# Reviewing a minibinder against a Bacteroidota GNAT family acetyltransferase

An exposed leucine, flanked by two lysines on the same helix, marks the middle of this site on a GNAT family acetyltransferase from Bacteroidota. Beside it, strands present a proline, a glycine and two phenylalanines.

Target sequence: MSGKRLDTERLYLLPTTLEDAEFFMRLVNTPKWLRYIGDRNIKTVDDAKGYIEHRVLSQYKRLGYSSFTIIRKSDHEKLGVCGIYEREGLDSKDIGFAFLPEFEGQGFGYEAASALRDAAFKEFGLSELLAITSQSNLGSQKLLLKLGMQPQGKIVLPNETEELFLFSLSR

Starting minibinder, 77 residues: MDEFEKVFMKVLKAFEKGEKSIKIKKSELNEPDEFIENFLQFLQFLIGERGKKHDGRALKVIDVGIKSITLEFKKED

Modelled complex:
């Protein structure tokens, strides 16, 4: 099992690779990504490959986990990305997720995120999981509450000015 | 707008208007009790943060009944 693949009722979660670059370019340029996560200045497939190589694959090599591309089993459509991240400014790893707009509101977010949460504790050896989200992102806030995460306060990441909500869950 | 967002905005609106209390039907959330508990904790956190910037009010959960939840906006002692 290369081996961190996760399966749910409707989804495969496959470690993100360079073959996902075209999909990743679409995802990071969605309105919600730009609004809540920020512009990564990814304009070409080569930009996306560079980002995946530098951020995603680099972490995967160091930690054994990173981003997963979320794939629907029924038609192999790529729906989004979720992952467990090492992030400057946080003392523990954080969980994140993003979907193409057309796949929102169908329960895929909770399905993917709950499987990844369980893997974080059972397979990746974490004892605490964090999440950060915009104060205006009600959809993300609801999902974090459904995962059993609890608000811990507000945080401003290094070199940023936005106050984000910080959530946590411990084993 | 789903039911979570509608209820969330309803509570925030009542707070912003200076209301003294608000009652919510559990059926408006359409979620299990475990989620409702987490949601109430989150609302208390949010209203507490907003009250610090305004008038010092916080959200108190007065009653969690079978069908409804009663919330009050009160100053902390």
């Amino acid at each position: 099992m290369s081996g961190k693949r996760l399966d749910t009722e409707r989804l495969y979660l496959l470690p993100t690779t360079l073959e996902d670059a075209e999909f990743f370019m679409r995802l990071v340029n969605t309105p919600k990504w730009l609004r809540y996560i920020g512009d990564r200045n990814i304009k070409t497939v080569d930009d996306a490959k560079g980002y995946i190589e530098h951020r995603v694959l680099s972490q995967y090599k160091r930690l054994g986990y990173s981003s997963f591309t979320i794939i629907r089993k029924s038609d192999h459509e790529k729906l989004g990305v979720c992952g467990i991240y090492e992030r400057e400014g946080l003392d523990s790893k954080d969980i994140g997720f993003a979907f193409l707009p057309e796949f929102e509101g169908q329960g895929f977010g909770y399905e993917a995120a709950s499987a990844l949460r369980d893997a974080a504790f059972k397979e990746f050896g974490l004892s605490e999981l964090l999440a950060i989200t915009s104060q205006s992102n009600l959809g993300s806030q609801k999902l974090l509450l459904k995962l059993g995460m609890q608000p811990q306060g507000k945080i401003v990441l290094p070199n940023e000015t936005e106050e984000l909500f910080l959530f946590s869950l411990s084993r | 707008m789903d039911e979570f967002e509608k209820v969330f905005m309803k509570v925030l609106k009542a707070f912003e208007k200076g209301e003294k209390s608000i009652k919510i039907k559990k059926s408006e959330l359409n979620e299990p009790d475990e989620f409702i508990e987490n949601f109430l904790q989150f609302l208390q956190f949010l209203i507490g943060e907003r009250g610090k910037k305004h008038d010092g009010r916080a959200l108190k959960v007065i009653d969690v009944g079978i069908k409804s939840i009663t919330l009050e906006f009160k100053k902390e002692d």

That leucine is target L145, and the lysines are K142 and K146. The binder meets them with two helices and nearby loops. Every structure here is a prediction, and every outcome is computed from the modelled interface rather than measured. Each variant is built on and compared with the reference, the best design so far.

## 1. F42I

F42I, in binder helix 2, is predicted to bind far worse. F42 lies across target Q141, L145, P151, F165 and F167, linking helix and strands. With isoleucine, no reliable complex emerges, perhaps because a short, branched side chain cannot span that surface.

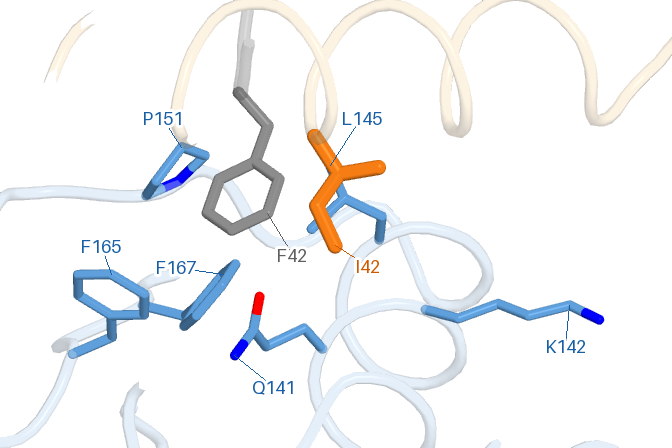
F42I near target L145, P151, F165 and F167, with the old side chain gray, the new one orange and target residues blue. Each close-up shows one of several predicted models, with close polar atoms joined by dashes; the description keeps to bonds found in a majority of the models.

## 2. F8L

F8L, in helix 1, outperforms the start in silico and becomes the reference. The phenylalanine rests against target L138, whereas leucine only grazes L138 and Q141. A smaller residue may let the helix settle more comfortably, though the contacts alone do not explain the gain.

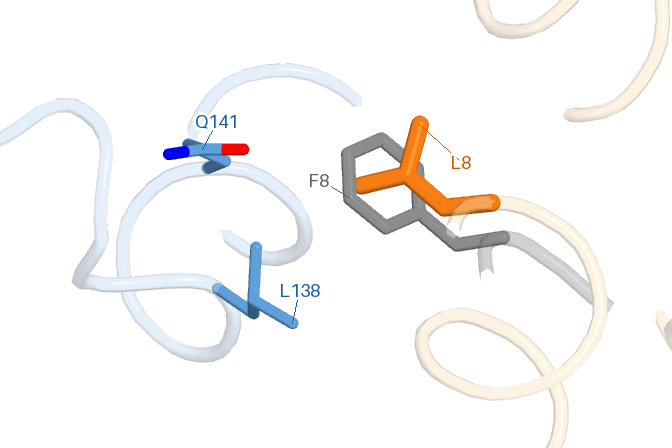
F8L beside target L138 and Q141.

## 3. F4D

The helix 1 swap F4D is expected to hurt badly. In the reference, F4 covers target L138, Q141, K142 and L145, while the variant cannot be placed with confidence. Aspartate probably both uncovers this patch and brings a charge too near the leucines.

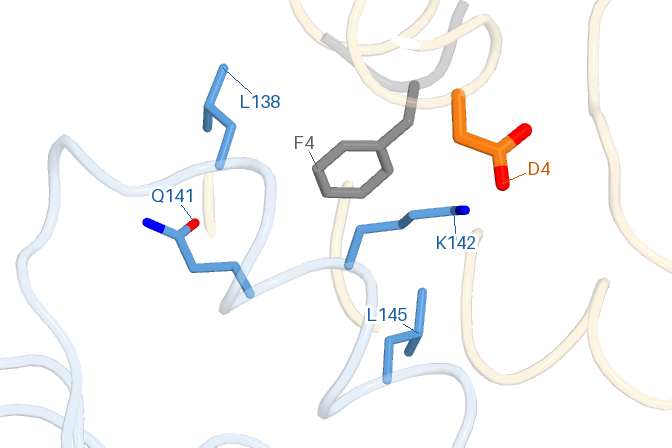
F4D with target L138, Q141, K142 and L145.

## 4. Q41S and L46E

Together, Q41S and L46E in helix 2 are predicted to bind worse. Position 41 skims target Q150 either way, but glutamate gives up most of L46's contact with target F165. Binder D2 gains packing against target K142. The lost nonpolar contact is a plausible cause, although neither swap is tested alone.

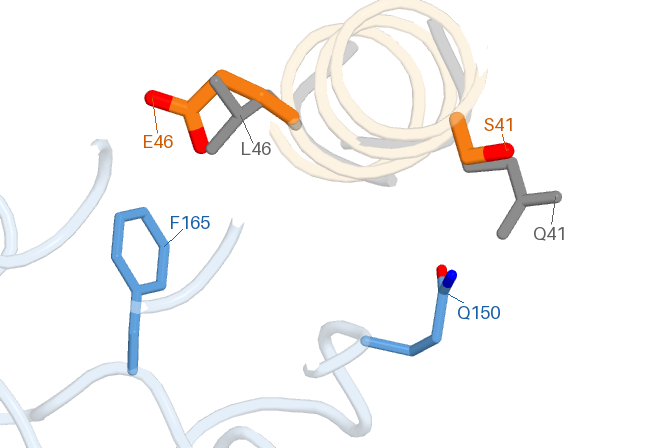
Q41S and L46E with target Q150 and F165.

## 5. F45Y

F45Y, in helix 2, is predicted to be harmless but no improvement, so the reference keeps F45. Both rings lie over target P151, G153 and F165, and binder D2 again settles against target K142. The site appears to have room for the hydroxyl.

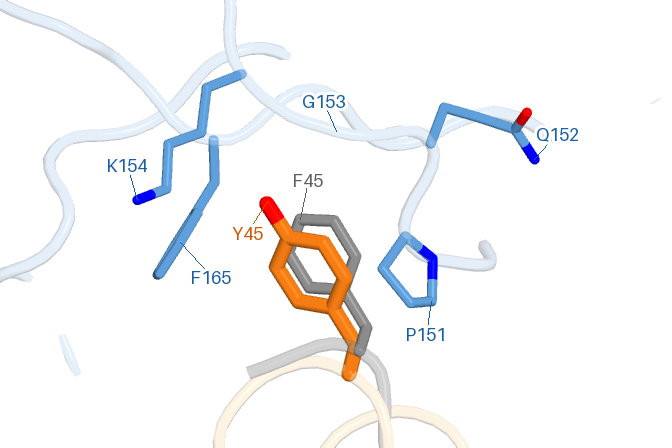
F45Y over target P151, G153 and F165.

## 6. E31W and F35D

The variant carrying E31W and F35D underperforms severely in silico. In the reference, loop residue E31 forms a salt bridge with target K142, and F35 in helix 2 leans on K142, L145 and K146. The swaps remove both the bridging carboxylate and the helix's ring, and no dependable binding mode remains. Either could be responsible.

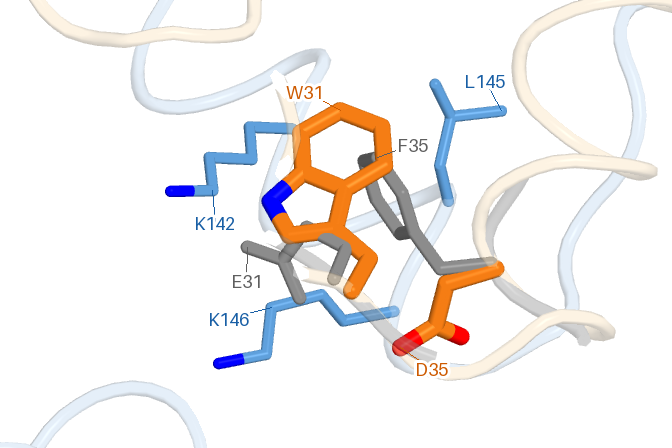
E31W and F35D, laid onto the earlier design's pose, with target K142, L145 and K146.

## 7. F45Y and L46K

Pairing F45Y with L46K is predicted to be very harmful. Y45 keeps the ring contacts and adds a hydrogen bond to the backbone of target G153. K46, however, only brushes target Q135, Q141 and F165, and binder F42 loses contact with F165. Since F45Y alone is neutral, the lysine is the likely cause, presumably by disturbing the nonpolar cluster around F165.

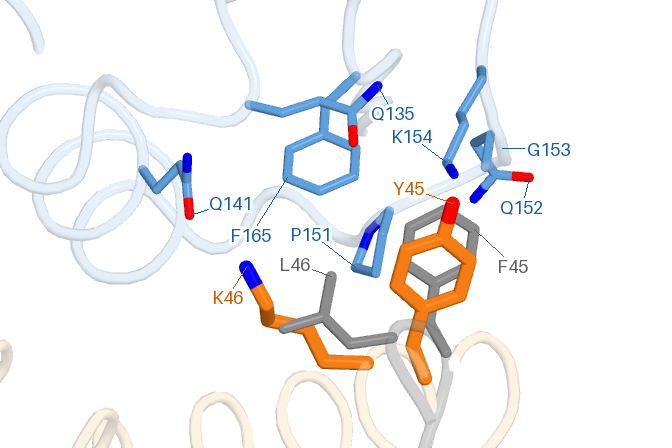
F45Y and L46K with target Q135, Q141, P151, G153 and F165.

## 8. F45V

With F45V, predicted binding is much worse. Valine still reaches target P151 but loses G153 and F165, and a new contact from binder Q41 to P151 does not compensate. Glycine leaves a strand's backbone exposed, which probably suits the flat ring of phenylalanine or tyrosine.

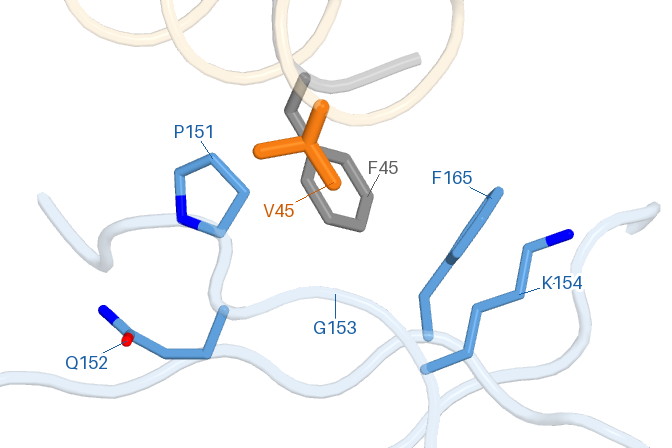
F45V near target P151, G153 and F165.

## 9. F42N

F42N is expected to hurt greatly. Without the ring that joins target Q141 and L145 to P151, F165 and F167, the binder again has no convincing placement. Nonpolar isoleucine and polar asparagine both fall short, suggesting that size and shape matter here as well as hydrophobicity.

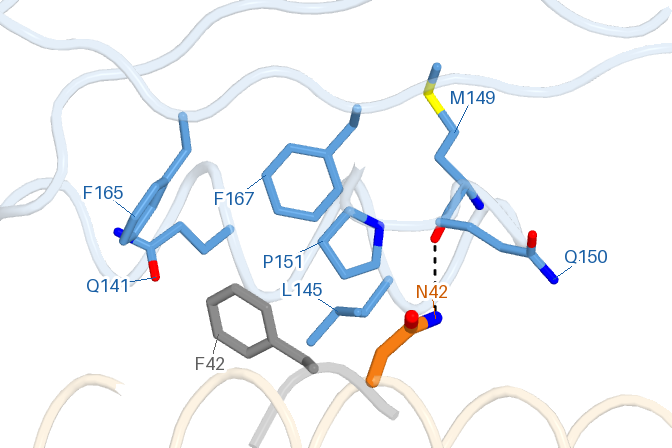
F42N among target Q141, L145, P151, F165 and F167.

## 10. Q41N

Q41N is predicted to be helpful and joins F8L in the reference. The shorter amide stays at the fringe of target Q150, much like glutamine. Farther along helix 2, binder E49 gains a salt bridge with target K154, so the benefit may be indirect.

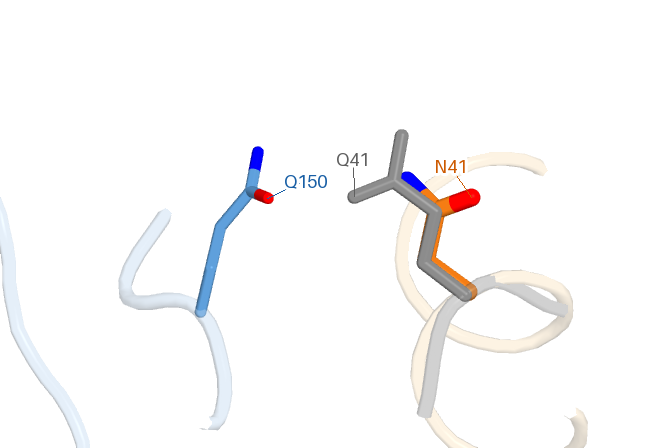
Q41N beside target Q150.

## 11. Q44K

Q44K, in helix 2, leaves predicted binding about the same and is not adopted here. Neither side chain makes lasting contact with the target. Binder F4 loses its contact with target Q141, at no apparent cost.

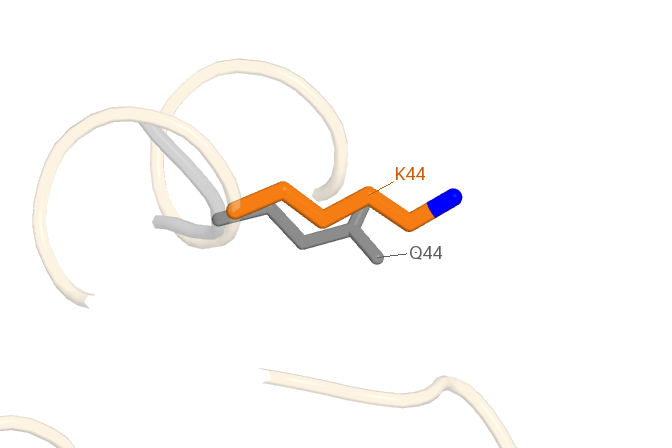
Q44K, with no target residue close enough to draw.

## 12. K53H

K53H, also in helix 2, is predicted to be harmless, and the reference stays unchanged. Histidine removes a positive charge near target K154 and makes no steady contact of its own. Any repulsion between the two flexible lysines seems to matter little.

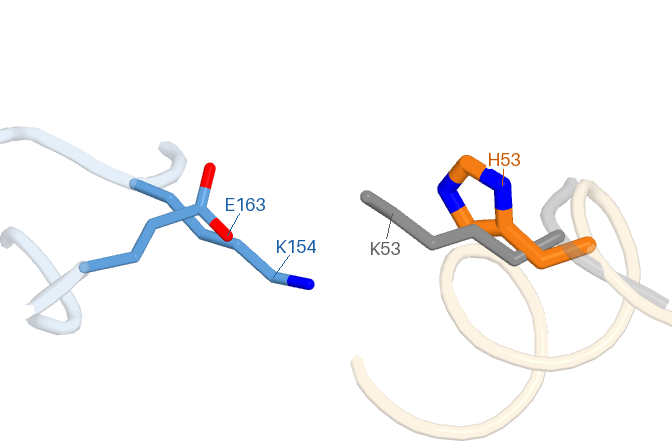
K53H with target K154 and E163.

## 13. E3N and Q44K

Combining E3N in helix 1 with Q44K outperforms the reference in silico, and both swaps are carried forward. Neither position engages the target steadily, before or after. Binder D2 gains packing against target K142, while binder L8 loses it against L138, which does not clearly explain the result. Q44K alone is neutral, so the gain may come from E3N or from the pairing.

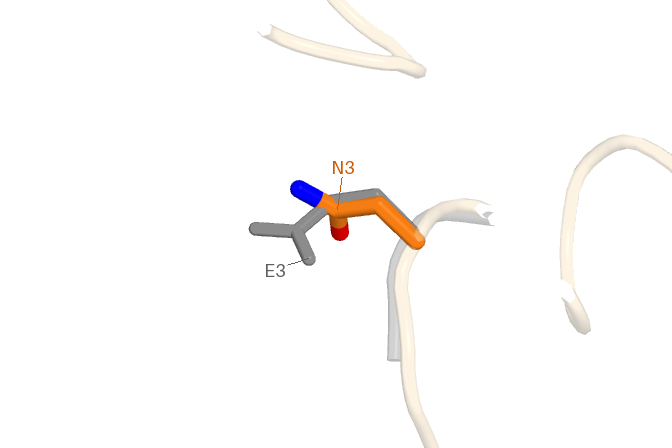
E3N, with no target residue near enough to show.

## 14. N38L

The helix 2 swap N38L is predicted to bind worse. N38 sits against target L145 and forms hydrogen bonds with its backbone and with Q150. Leucine's side chain cannot make those bonds and only skims L145, G148 and Q150. Binder L8 replaces F4 against target L138, and binder F35 loses target K142, suggesting that the amide helps position both helices.

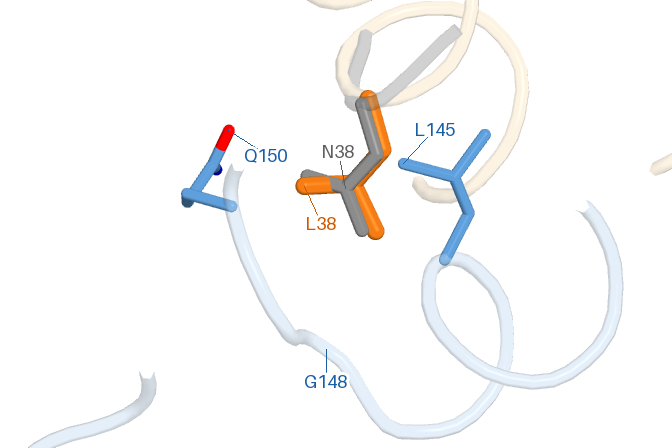
N38L beside target L145, G148 and Q150.

## 15. F4S

F4S underperforms by a wide margin in silico. Serine touches and hydrogen-bonds to target K142 but gives up L138, Q141 and L145. Binder L8 and M9 now meet L138, and E5 bonds to the backbone of target G139, while N38 loses its bond to the L145 backbone. As with aspartate, a small polar residue seems unable to replace the ring.

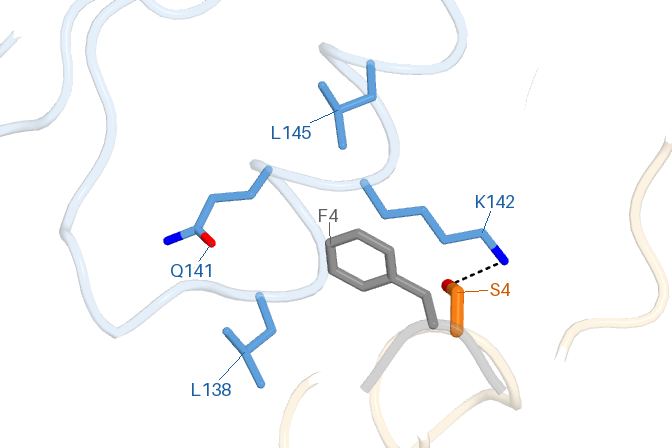
F4S with target L138, Q141, K142 and L145.

## 16. F35D and N41Q

F35D with N41Q is predicted to be very harmful. In the reference, F35 covers target K142, L145 and K146, and N41 grazes Q150 and P151. The variant yields no trustworthy complex. N41Q undoes an earlier gain, but designs with Q41 can still dock, whereas neither F35D variant docks reliably. That casts suspicion on the aspartate without isolating it.

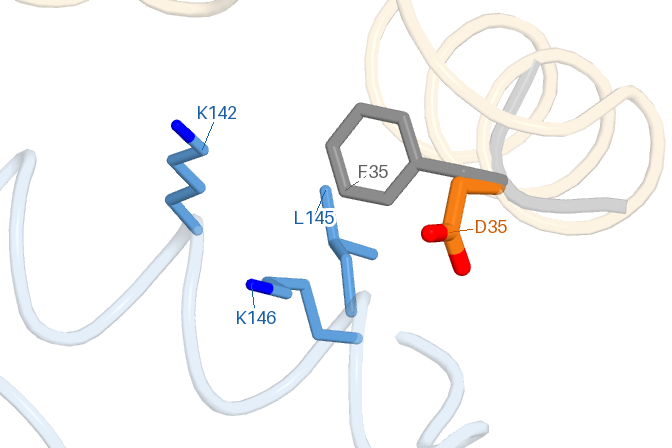
F35D, laid onto the earlier design's pose, with target K142, L145 and K146.

## 17. E5D

E5D, in helix 1, is expected neither to help nor to hurt, and E5 is retained. Both acids rest against target L138, so the extra length of glutamate appears unnecessary.

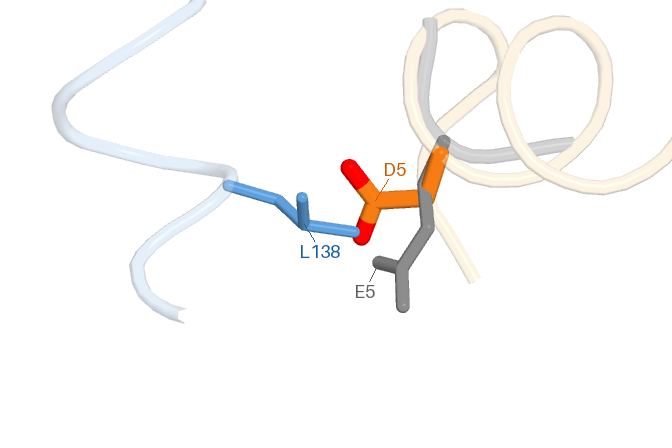
E5D beside target L138.

## 18. E31Y and F35L

The variant with E31Y and F35L is predicted to bind far worse. Tyrosine trades the salt bridge with target K142 for a glancing contact, and leucine keeps L145 and K146 but loses K142. Both swaps withdraw from the same lysine, and their effects cannot be separated.

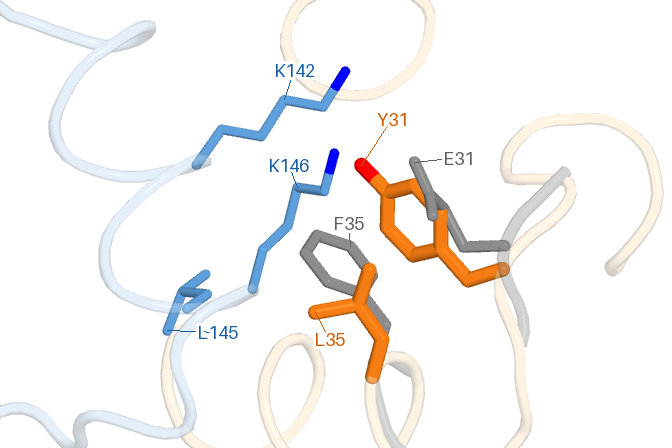
E31Y and F35L with target K142, L145 and K146.

## The resulting design

The best variant overall carries E3N, F8L, Q41N and Q44K. It is predicted to bind far better than the start, with a confidently modelled interface.

Final sequence: MDNFEKVLMKVLKAFEKGEKSIKIKKSELNEPDEFIENFLNFLKFLIGERGKKHDGRALKVIDVGIKSITLEFKKED

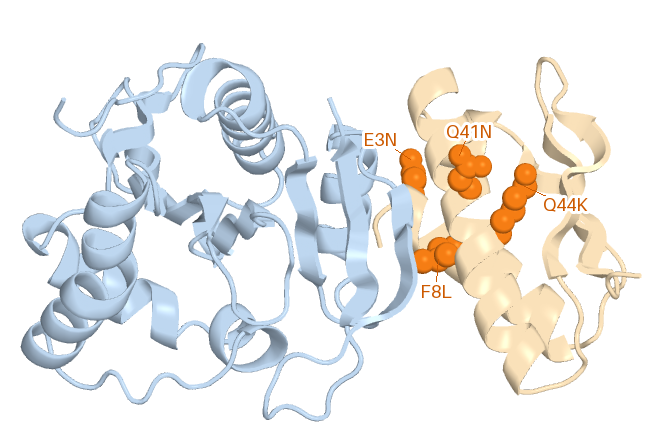
The final complex, with the target pale blue, the binder pale orange and side chains that differ from the start as orange spheres.

## What this target wants from a binder

The predictions favor an aromatic core. Binder F4 covers the target helix from L138 to L145, F42 spans helix and strands, and phenylalanine or tyrosine at 45 lies over target P151, G153 and F165. Paired swaps also support, less directly, keeping F35 against target K142, L145 and K146, and nonpolar L46 against target F165.

Around that core, the models favor N38 for its hydrogen bonds to target L145 and Q150, along with leucine at 8 and asparagine at 41. The best design also places acidic D2 and E31 by target K142 and E49 by target K154, and carries N3 with K44 away from direct contact. Binder positions 5, 44 and 53 tolerate the single swaps tried.

The predictions argue against small or polar replacements for the core rings, a charge at 46, leucine at 38, and giving up the contacts of E31 and F35 with target K142 together.